Editing a Minibinder Against Ribosomal Protein uL18

Our starting design is a helical minibinder of 72 residues that lays its first two helices across the strands and neighbouring loops of its target, the large ribosomal subunit protein uL18.

Target sequence: MSANSRRQATISRHKRIRKGLSGTADRPRLSIYRSNNHIVAQVIDDVAKHTLVAASTLESDVRGAVSSTANSEASAKVGALIAERAIAKGITKVVFDRGGNLYHGRVQALAEAAREAGLEF

Starting binder sequence: DEFEAEQLLKTLINILRNAKESGLNIADYKDLLSMVDDVEEYISEDNKEGQERIRRMRREIRRRIEELKRQQ

A model of the two together, with the target as the first chain:
Amino acid sequence: MSANSRRQATISRHKRIRKGLSGTADRPRLSIYRSNNHIVAQVIDDVAKHTLVAASTLESDVRGAVSSTANSEASAKVGALIAERAIAKGITKVVFDRGGNLYHGRVQALAEAAREAGLEF
Amino acid sequence: DEFEAEQLLKTLINILRNAKESGLNIADYKDLLSMVDDVEEYISEDNKEGQERIRRMRREIRRRIEELKRQQ
């Protein structure tokens, strides 16, 4: 079924609504994408229209350091990693975009670890 | 929006490039394939480059899944 009405409805429910959130070079947007078993963080410059740094639980540095990629510990490691990468590029202030995800669990763990590693938001 | 999807697609491409060294298993590749499906929903059919990247990614991911199945 090419239109796949049920599949499109499911995808739409996961769609992030980016209302009023926009990142710049000075304060880029920390965007979160979460799947069942993984989390992907991106620091995006919406003016220059590219991703400055990214980190995920799919990376060897994170996968090798955790017992599960789907838990809060793994998400915290992604948060620390994205913060370290951003800071290495001179980025300390971001706009946090939880992307329609509730602020608890894996998303909260990522955000708190990023703050502890030095990101301001 | 399509810009957000294109940024995620570029990140997923980099993940796939490093996937053998990262030791992804079949379940990880299936999850990656599901993420590509999510991205495709926001990529315009008129975006020929984006659609071609998606096709190449799916083909490569499926090939790696088959390769791992043969190793079991």

Near the binder's beginning, Asp1 and Glu4 form salt bridges with target Arg18 and Arg29, respectively. Along its first helix, Phe3 rests on target Ile44 and Lys49, Gln7 hydrogen bonds to target Gln42 and Thr51, and Leu8 lies against target Tyr33 and Val40. From its second helix, Asp28 pairs with target Arg63, while Met35 reaches target Tyr33, Ser35, His38 and Leu58.

Every structure and every effect on binding here is computed, not measured. Each step edits the best design so far, which we call the template.

Does changing serine 22 to arginine, leucine 24 to histidine and aspartate 28 to valine sacrifice binding strength?

Prediction: No, strength is about preserved. Binder Arg22 and His24 let go of the patch around target Arg63. Val28 packs against that arginine but cannot make the old salt bridge or hydrogen bond to target His38. New contacts, from binder Asp31 to target His38 and binder Leu32 to target Leu58, may compensate. The template stays.

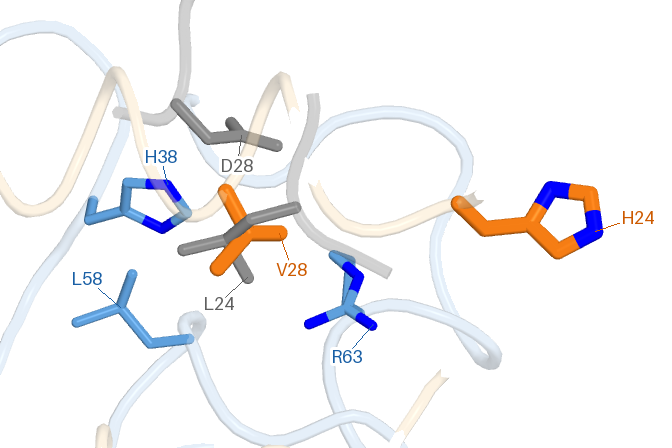
Aspartate 28 to valine and leucine 24 to histidine, with old side chains gray, new ones orange, and target His38, Leu58 and Arg63 blue. Here and below, any dashes link polar atoms that lie close in one sampled model; a bond that most other predictions lack is treated as absent in the text.

Does changing leucine 8 to threonine and serine 22 to aspartate make the binder stickier?

Prediction: No, less sticky. Binder Thr8 trades packing against target Tyr33 and Val40 for a hydrogen bond to target Gln42, which loses its bond with binder Gln7. At the helix's far end, Asp22 gains hydrogen bonds to target Ser60. The lost hydrophobic packing plausibly outweighs these polar gains, and neither edit is kept.

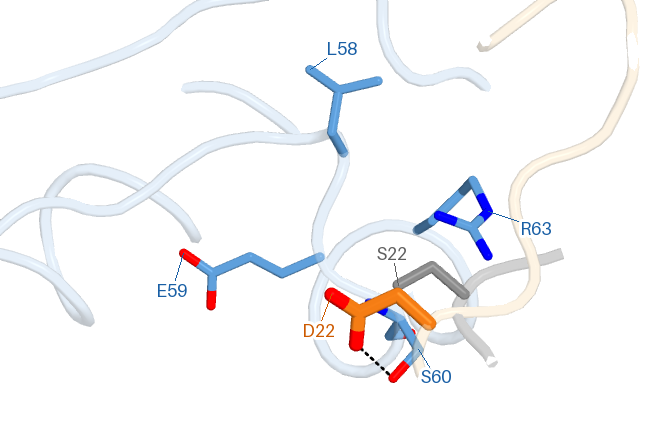
Serine 22 to aspartate, beside target Glu59, Ser60 and Arg63.

Were we to change glutamate 4 to aspartate and aspartate 28 to leucine, how would the binder fare?

Prediction: Likely better than the template. The shorter Asp4 loses a hydrogen bond to target Ser31 but forms salt bridges with both target Arg18 and Arg29, despite the target's acidic Asp46 and Asp97 nearby. Binder Leu28 replaces charge pairing with packing against target Arg63, whose long side chain offers some nonpolar surface. Either edit could be responsible, and both enter the template.

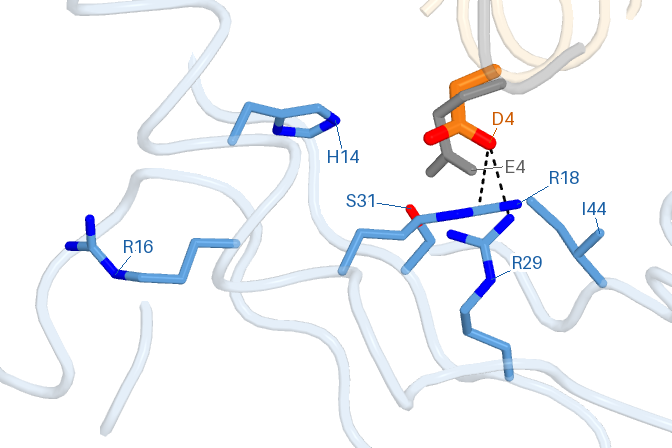
Glutamate 4 to aspartate, near target Arg18, Arg29 and Ser31.

What is the impact on binding strength of glutamine 7 to tyrosine with threonine 11 to histidine?

Prediction: Strength decreases. Binder Tyr7 still lies against target Ile44 and His50 but loses the hydrogen bonds to target Gln42 and Thr51, and binder Phe3 loses its packing too. His11 exchanges target Gln42 for contacts with target Val40, Ala54 and Ser56, apparently too little to compensate. We keep the template.

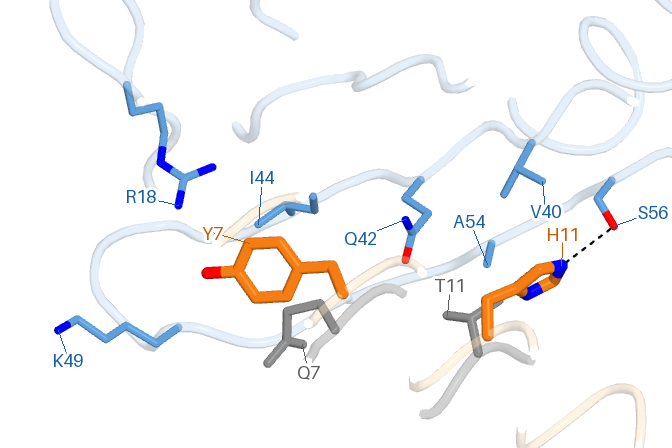
Glutamine 7 to tyrosine and threonine 11 to histidine, with target Gln42, Ile44 and Ser56.

Would a variant with aspartate 1 to asparagine and methionine 35 to arginine bind less well than the template?

Prediction: Yes, less well. Binder Asp1 only grazes the target in this template, so Asn1 seems to give up little. Arg35 touches target Ser35 but abandons target Tyr33, His38 and Leu58. A charged side chain probably suits that largely nonpolar patch poorly. Both edits are dropped.

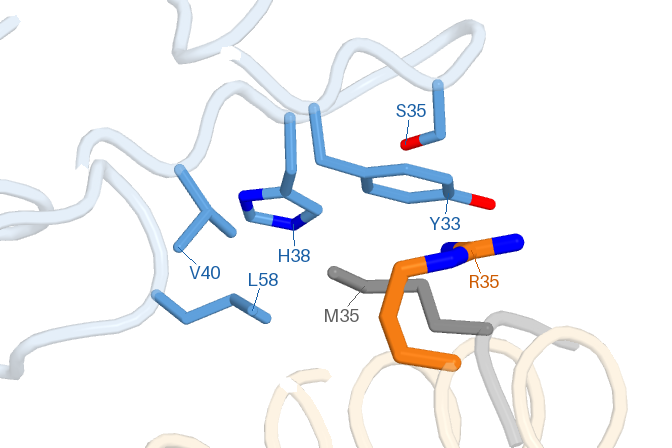
Methionine 35 to arginine, with target Tyr33, Ser35, His38 and Leu58.

Would glutamine 7 to asparagine and methionine 35 to glycine help or hurt the interaction?

Prediction: They hurt badly. The binder can no longer be placed reliably, so there are no new contacts to read. Asparagine may be too short for glutamine's hydrogen bonds, while glycine removes methionine's packing and tends to loosen helices. The template stands.

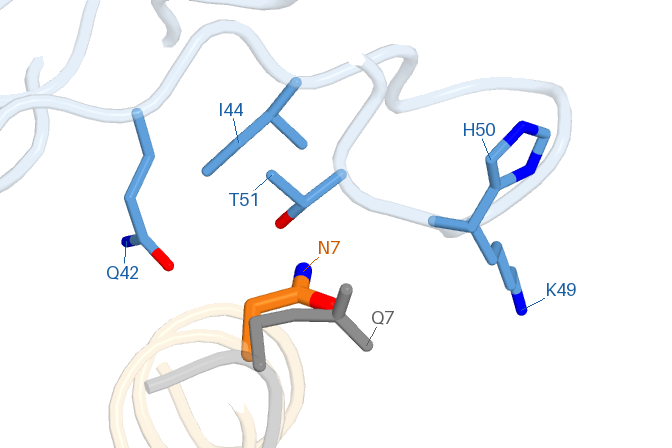
Glutamine 7 to asparagine, with target Gln42, Ile44, His50 and Thr51.

Does changing leucine 12 to phenylalanine and methionine 35 to isoleucine sacrifice binding strength?

Prediction: Yes, a great deal. In the first helix, Phe12 presses on target Leu58, which leucine only brushed. Ile35 loses target Leu58 while touching target Tyr33, Ser35 and His38, and binder Asp38 stops packing against target Tyr33. Branched isoleucine may fit poorly, or phenylalanine may crowd the interface, but these modest shifts hardly explain so large a drop. Neither edit stays.

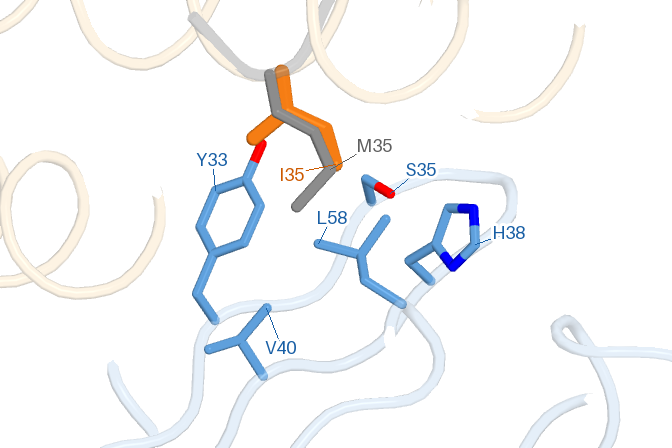
Methionine 35 to isoleucine, among target Tyr33, Ser35, His38 and Leu58.

Do glutamine 7 to alanine, leucine 28 to alanine and methionine 35 to leucine make the binder stickier?

Prediction: No, far less sticky. Ala7 loses the hydrogen bonds to the target's strands, Ala28 scarcely reaches target Arg63, and Leu35 keeps target Tyr33 and Leu58 but misses target His38. The binder also shifts position, perhaps because several supports weaken at once. The template is unchanged.

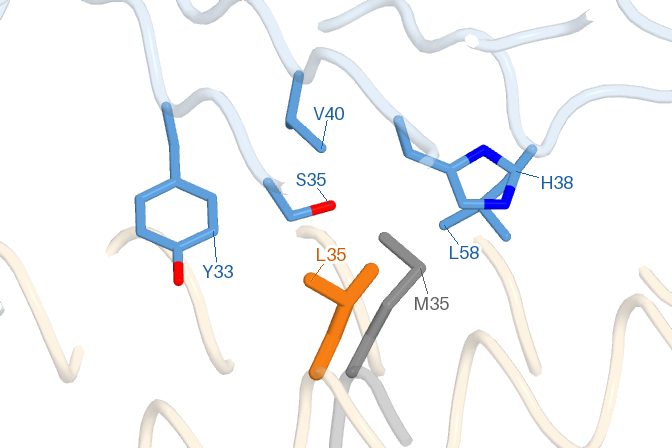
Methionine 35 to leucine, near target Tyr33, His38 and Leu58.

Were the binder to carry lysine 10 to leucine and methionine 57 to alanine, how would it fare?

Prediction: Likely on par with the template. These positions, in the first and third helices, have no lasting contact with the target before or after, which may explain the tolerance. Binder Asp38 loses its packing against target Tyr33 at no evident cost. The edits are set aside.

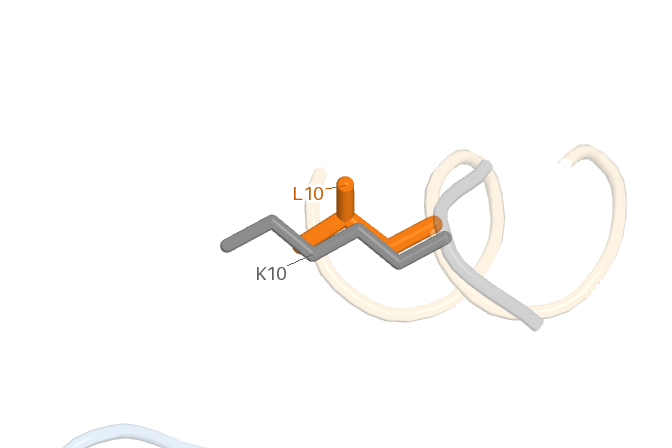
Lysine 10 to leucine, with no target residue close enough to draw.

What do arginine 17 to alanine and arginine 58 to lysine do to binding strength?

Prediction: Strength increases. Neither position steadily touches the target in either form, so contacts do not explain the gain. Alanine might stabilize the first helix, while lysine conserves the charge in the third, but that is conjecture. Both edits join the template.

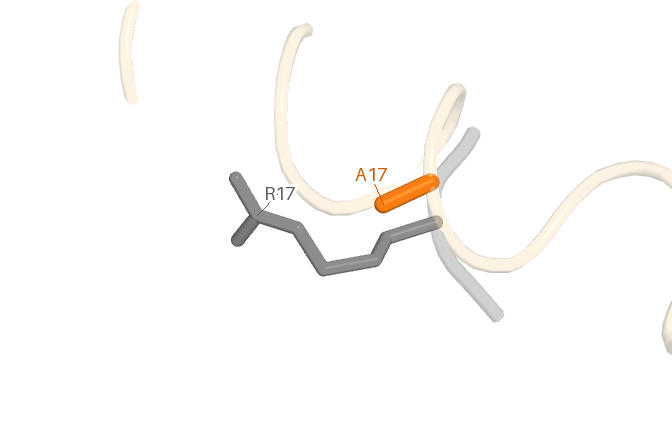
Arginine 17 to alanine, with no target residue near enough to show.

Would a variant with glycine 23 to tyrosine, aspartate 38 to asparagine and glutamate 41 to tryptophan bind less well?

Prediction: Yes, less well. Neither new aromatic side chain finds a steady partner on the target. Binder Asn38 keeps the hydrogen bond to target Tyr33 but not the packing, and binder Ser22 loses its backbone hydrogen bond with target Arg63. Replacing flexible Gly23 may strain the binder's loop. We retain the template.

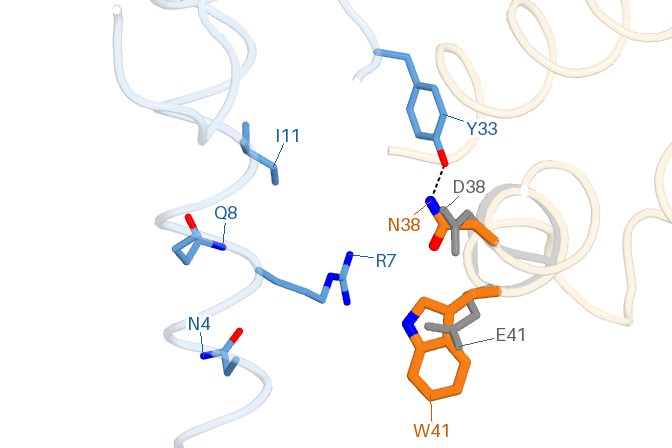
Glutamate 41 to tryptophan and aspartate 38 to asparagine, with target Arg7, Ile11 and Tyr33.

Would leucine 24 to lysine and leucine 28 to proline help or hurt?

Prediction: They hurt greatly. In the binder's loop, Lys24 gives up faint contact with target Leu58 and Arg63. Pro28 still packs against that arginine, but proline lacks a backbone amide hydrogen and may distort the second helix. Both edits are discarded.

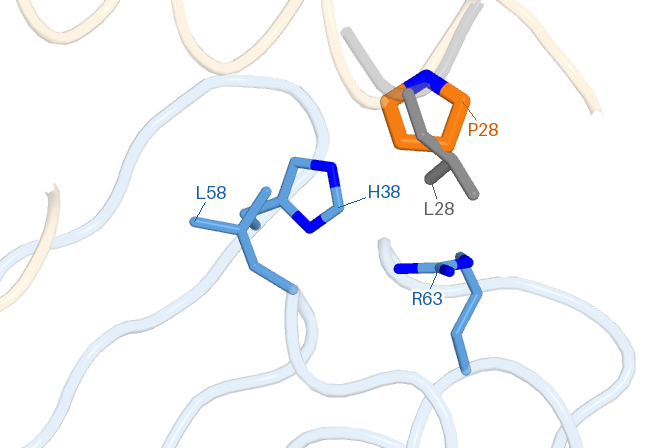
Leucine 28 to proline, beside target His38, Leu58 and Arg63.

Does changing serine 22 to aspartate and aspartate 31 to glutamate sacrifice binding strength?

Prediction: No, strength is roughly preserved. Binder Asp22 adds packing against target Glu59 and Ser60 and hydrogen bonds to the latter. The longer Glu31 keeps a hydrogen bond to target Asn37 but loses the one to target His38. Gain and loss may cancel, or both may be small. The template stays.

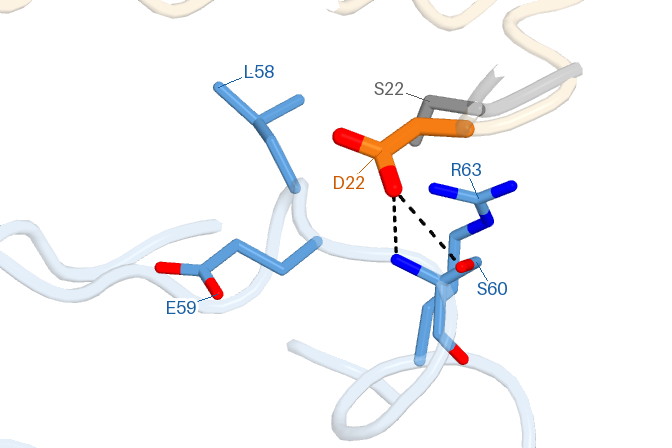
Serine 22 to aspartate, with target Leu58, Glu59, Ser60 and Arg63.

Do aspartate 4 to histidine and glutamine 7 to leucine make the binder stickier?

Prediction: No, much less sticky. Binder His4 offers a hydrogen bond to target Arg29 in place of the salt bridges. Leu7, with no polar tip, retains only target Ile44, and binder Phe3 comes away from target Ile44 and Lys49. This end of the helix seems to depend on polar pairing, and neither edit is kept.

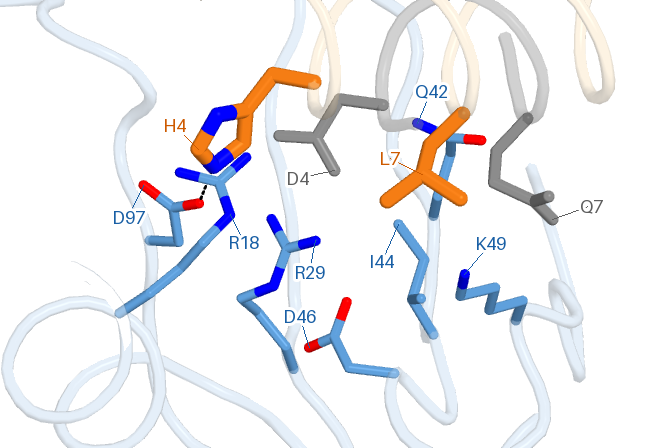
Glutamine 7 to leucine and aspartate 4 to histidine, with target Arg18, Arg29, Gln42 and Ile44.

Were we to change aspartate 1 to serine, serine 22 to aspartate and tyrosine 42 to glycine, how would the binder fare?

Prediction: Likely better than the template. Ser1 gives up a salt bridge that the template makes with target Arg18, and binder position 42 has no steady target contact either way. Asp22 again engages target Glu59 and Ser60 while keeping the backbone hydrogen bond with target Arg63. That is the visible gain, yet the same contacts also appear in a worse and an unchanged variant, so the accompanying edits evidently matter. All three edits are carried forward.

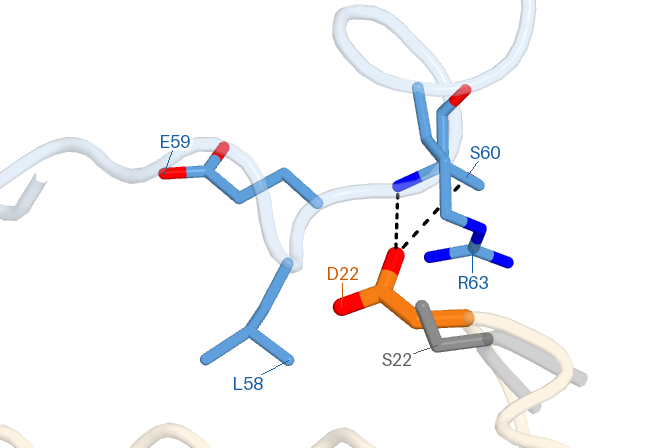
Serine 22 to aspartate, next to target Glu59, Ser60 and Arg63.

What is the impact of aspartate 22 to threonine with methionine 35 to tyrosine?

Prediction: Binding strength decreases sharply. Binder Thr22 touches target Ser60 but loses aspartate's hydrogen bonds. Tyr35 adds packing against target Val40 and a hydrogen bond to the backbone of target Tyr33, while binder Asp38 loses its own bond to that residue. The rigid ring may disturb its neighbours, though either edit could drive the loss. The template holds.

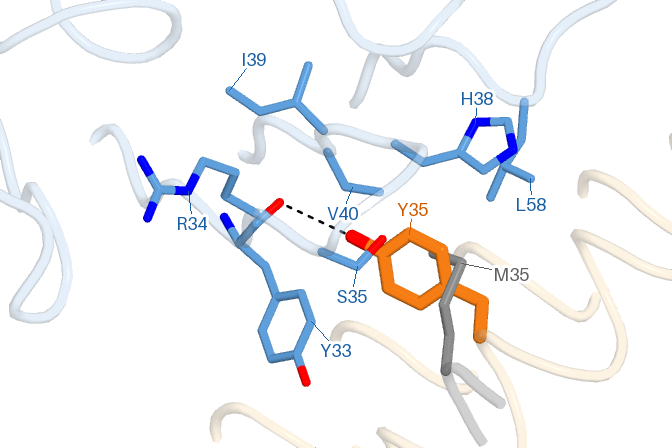
Methionine 35 to tyrosine, among target Tyr33, His38, Val40 and Leu58.

Would a variant with lysine 10 to leucine and valine 39 to alanine bind less well than the template?

Prediction: No, about as well. Neither helical position holds on to the target before or after, and the lost packing between binder Leu8 and target Val40 appears tolerable. The edits are not adopted.

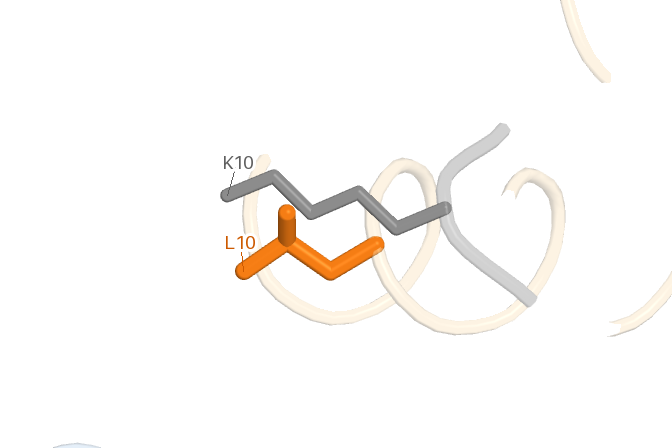
Lysine 10 to leucine, with no target residue within drawing distance.

The best design overall is therefore this one: SEFDAEQLLKTLINILANAKEDGLNIALYKDLLSMVDDVEEGISEDNKEGQERIRRMKREIRRRIEELKRQQ

It carries aspartate 1 to serine, glutamate 4 to aspartate, arginine 17 to alanine, serine 22 to aspartate, aspartate 28 to leucine, tyrosine 42 to glycine and arginine 58 to lysine. It is predicted to bind far better than the starting design, with a confidently modelled interface.

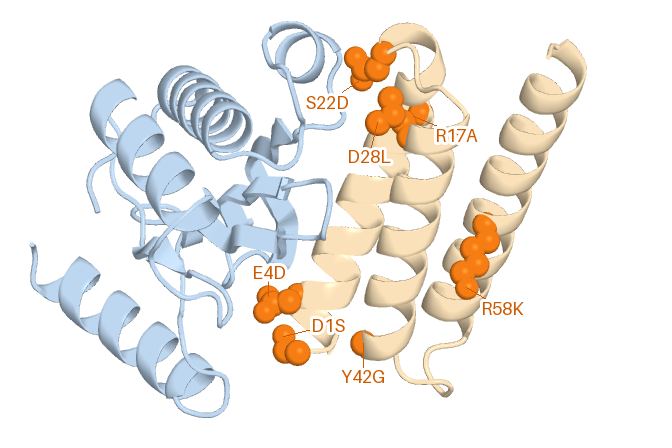
The final complex, with the target pale blue, the binder pale orange and side chains that differ from the start as orange spheres.

So what does this target want? On the binder's first helix, the predictions favor aspartate at 4 facing target Arg29, glutamine at 7 hydrogen bonding to target Gln42 and Thr51, and a small polar threonine at 11. Hydrophobic Phe3, Leu8 and Ile15 cover target Ile44, Tyr33 and Leu58, respectively, and aspartate at 22 supplies hydrogen bonds to target Ser60. On the second helix, they favor leucine at 28 against target Arg63 and flexible, unbranched methionine at 35 across target Tyr33, His38 and Leu58, flanked by aspartates at 31 and 38 that hydrogen bond to the edges of that patch.

The predictions argue against replacing binder Gln7 or Met35, since every variant that does so fares worse, even when it adds contacts. They also disfavor designs with a polar residue at 8, proline at 28 or new aromatics at 23 and 41. Because the edits always come in groups, each of these preferences remains an inference.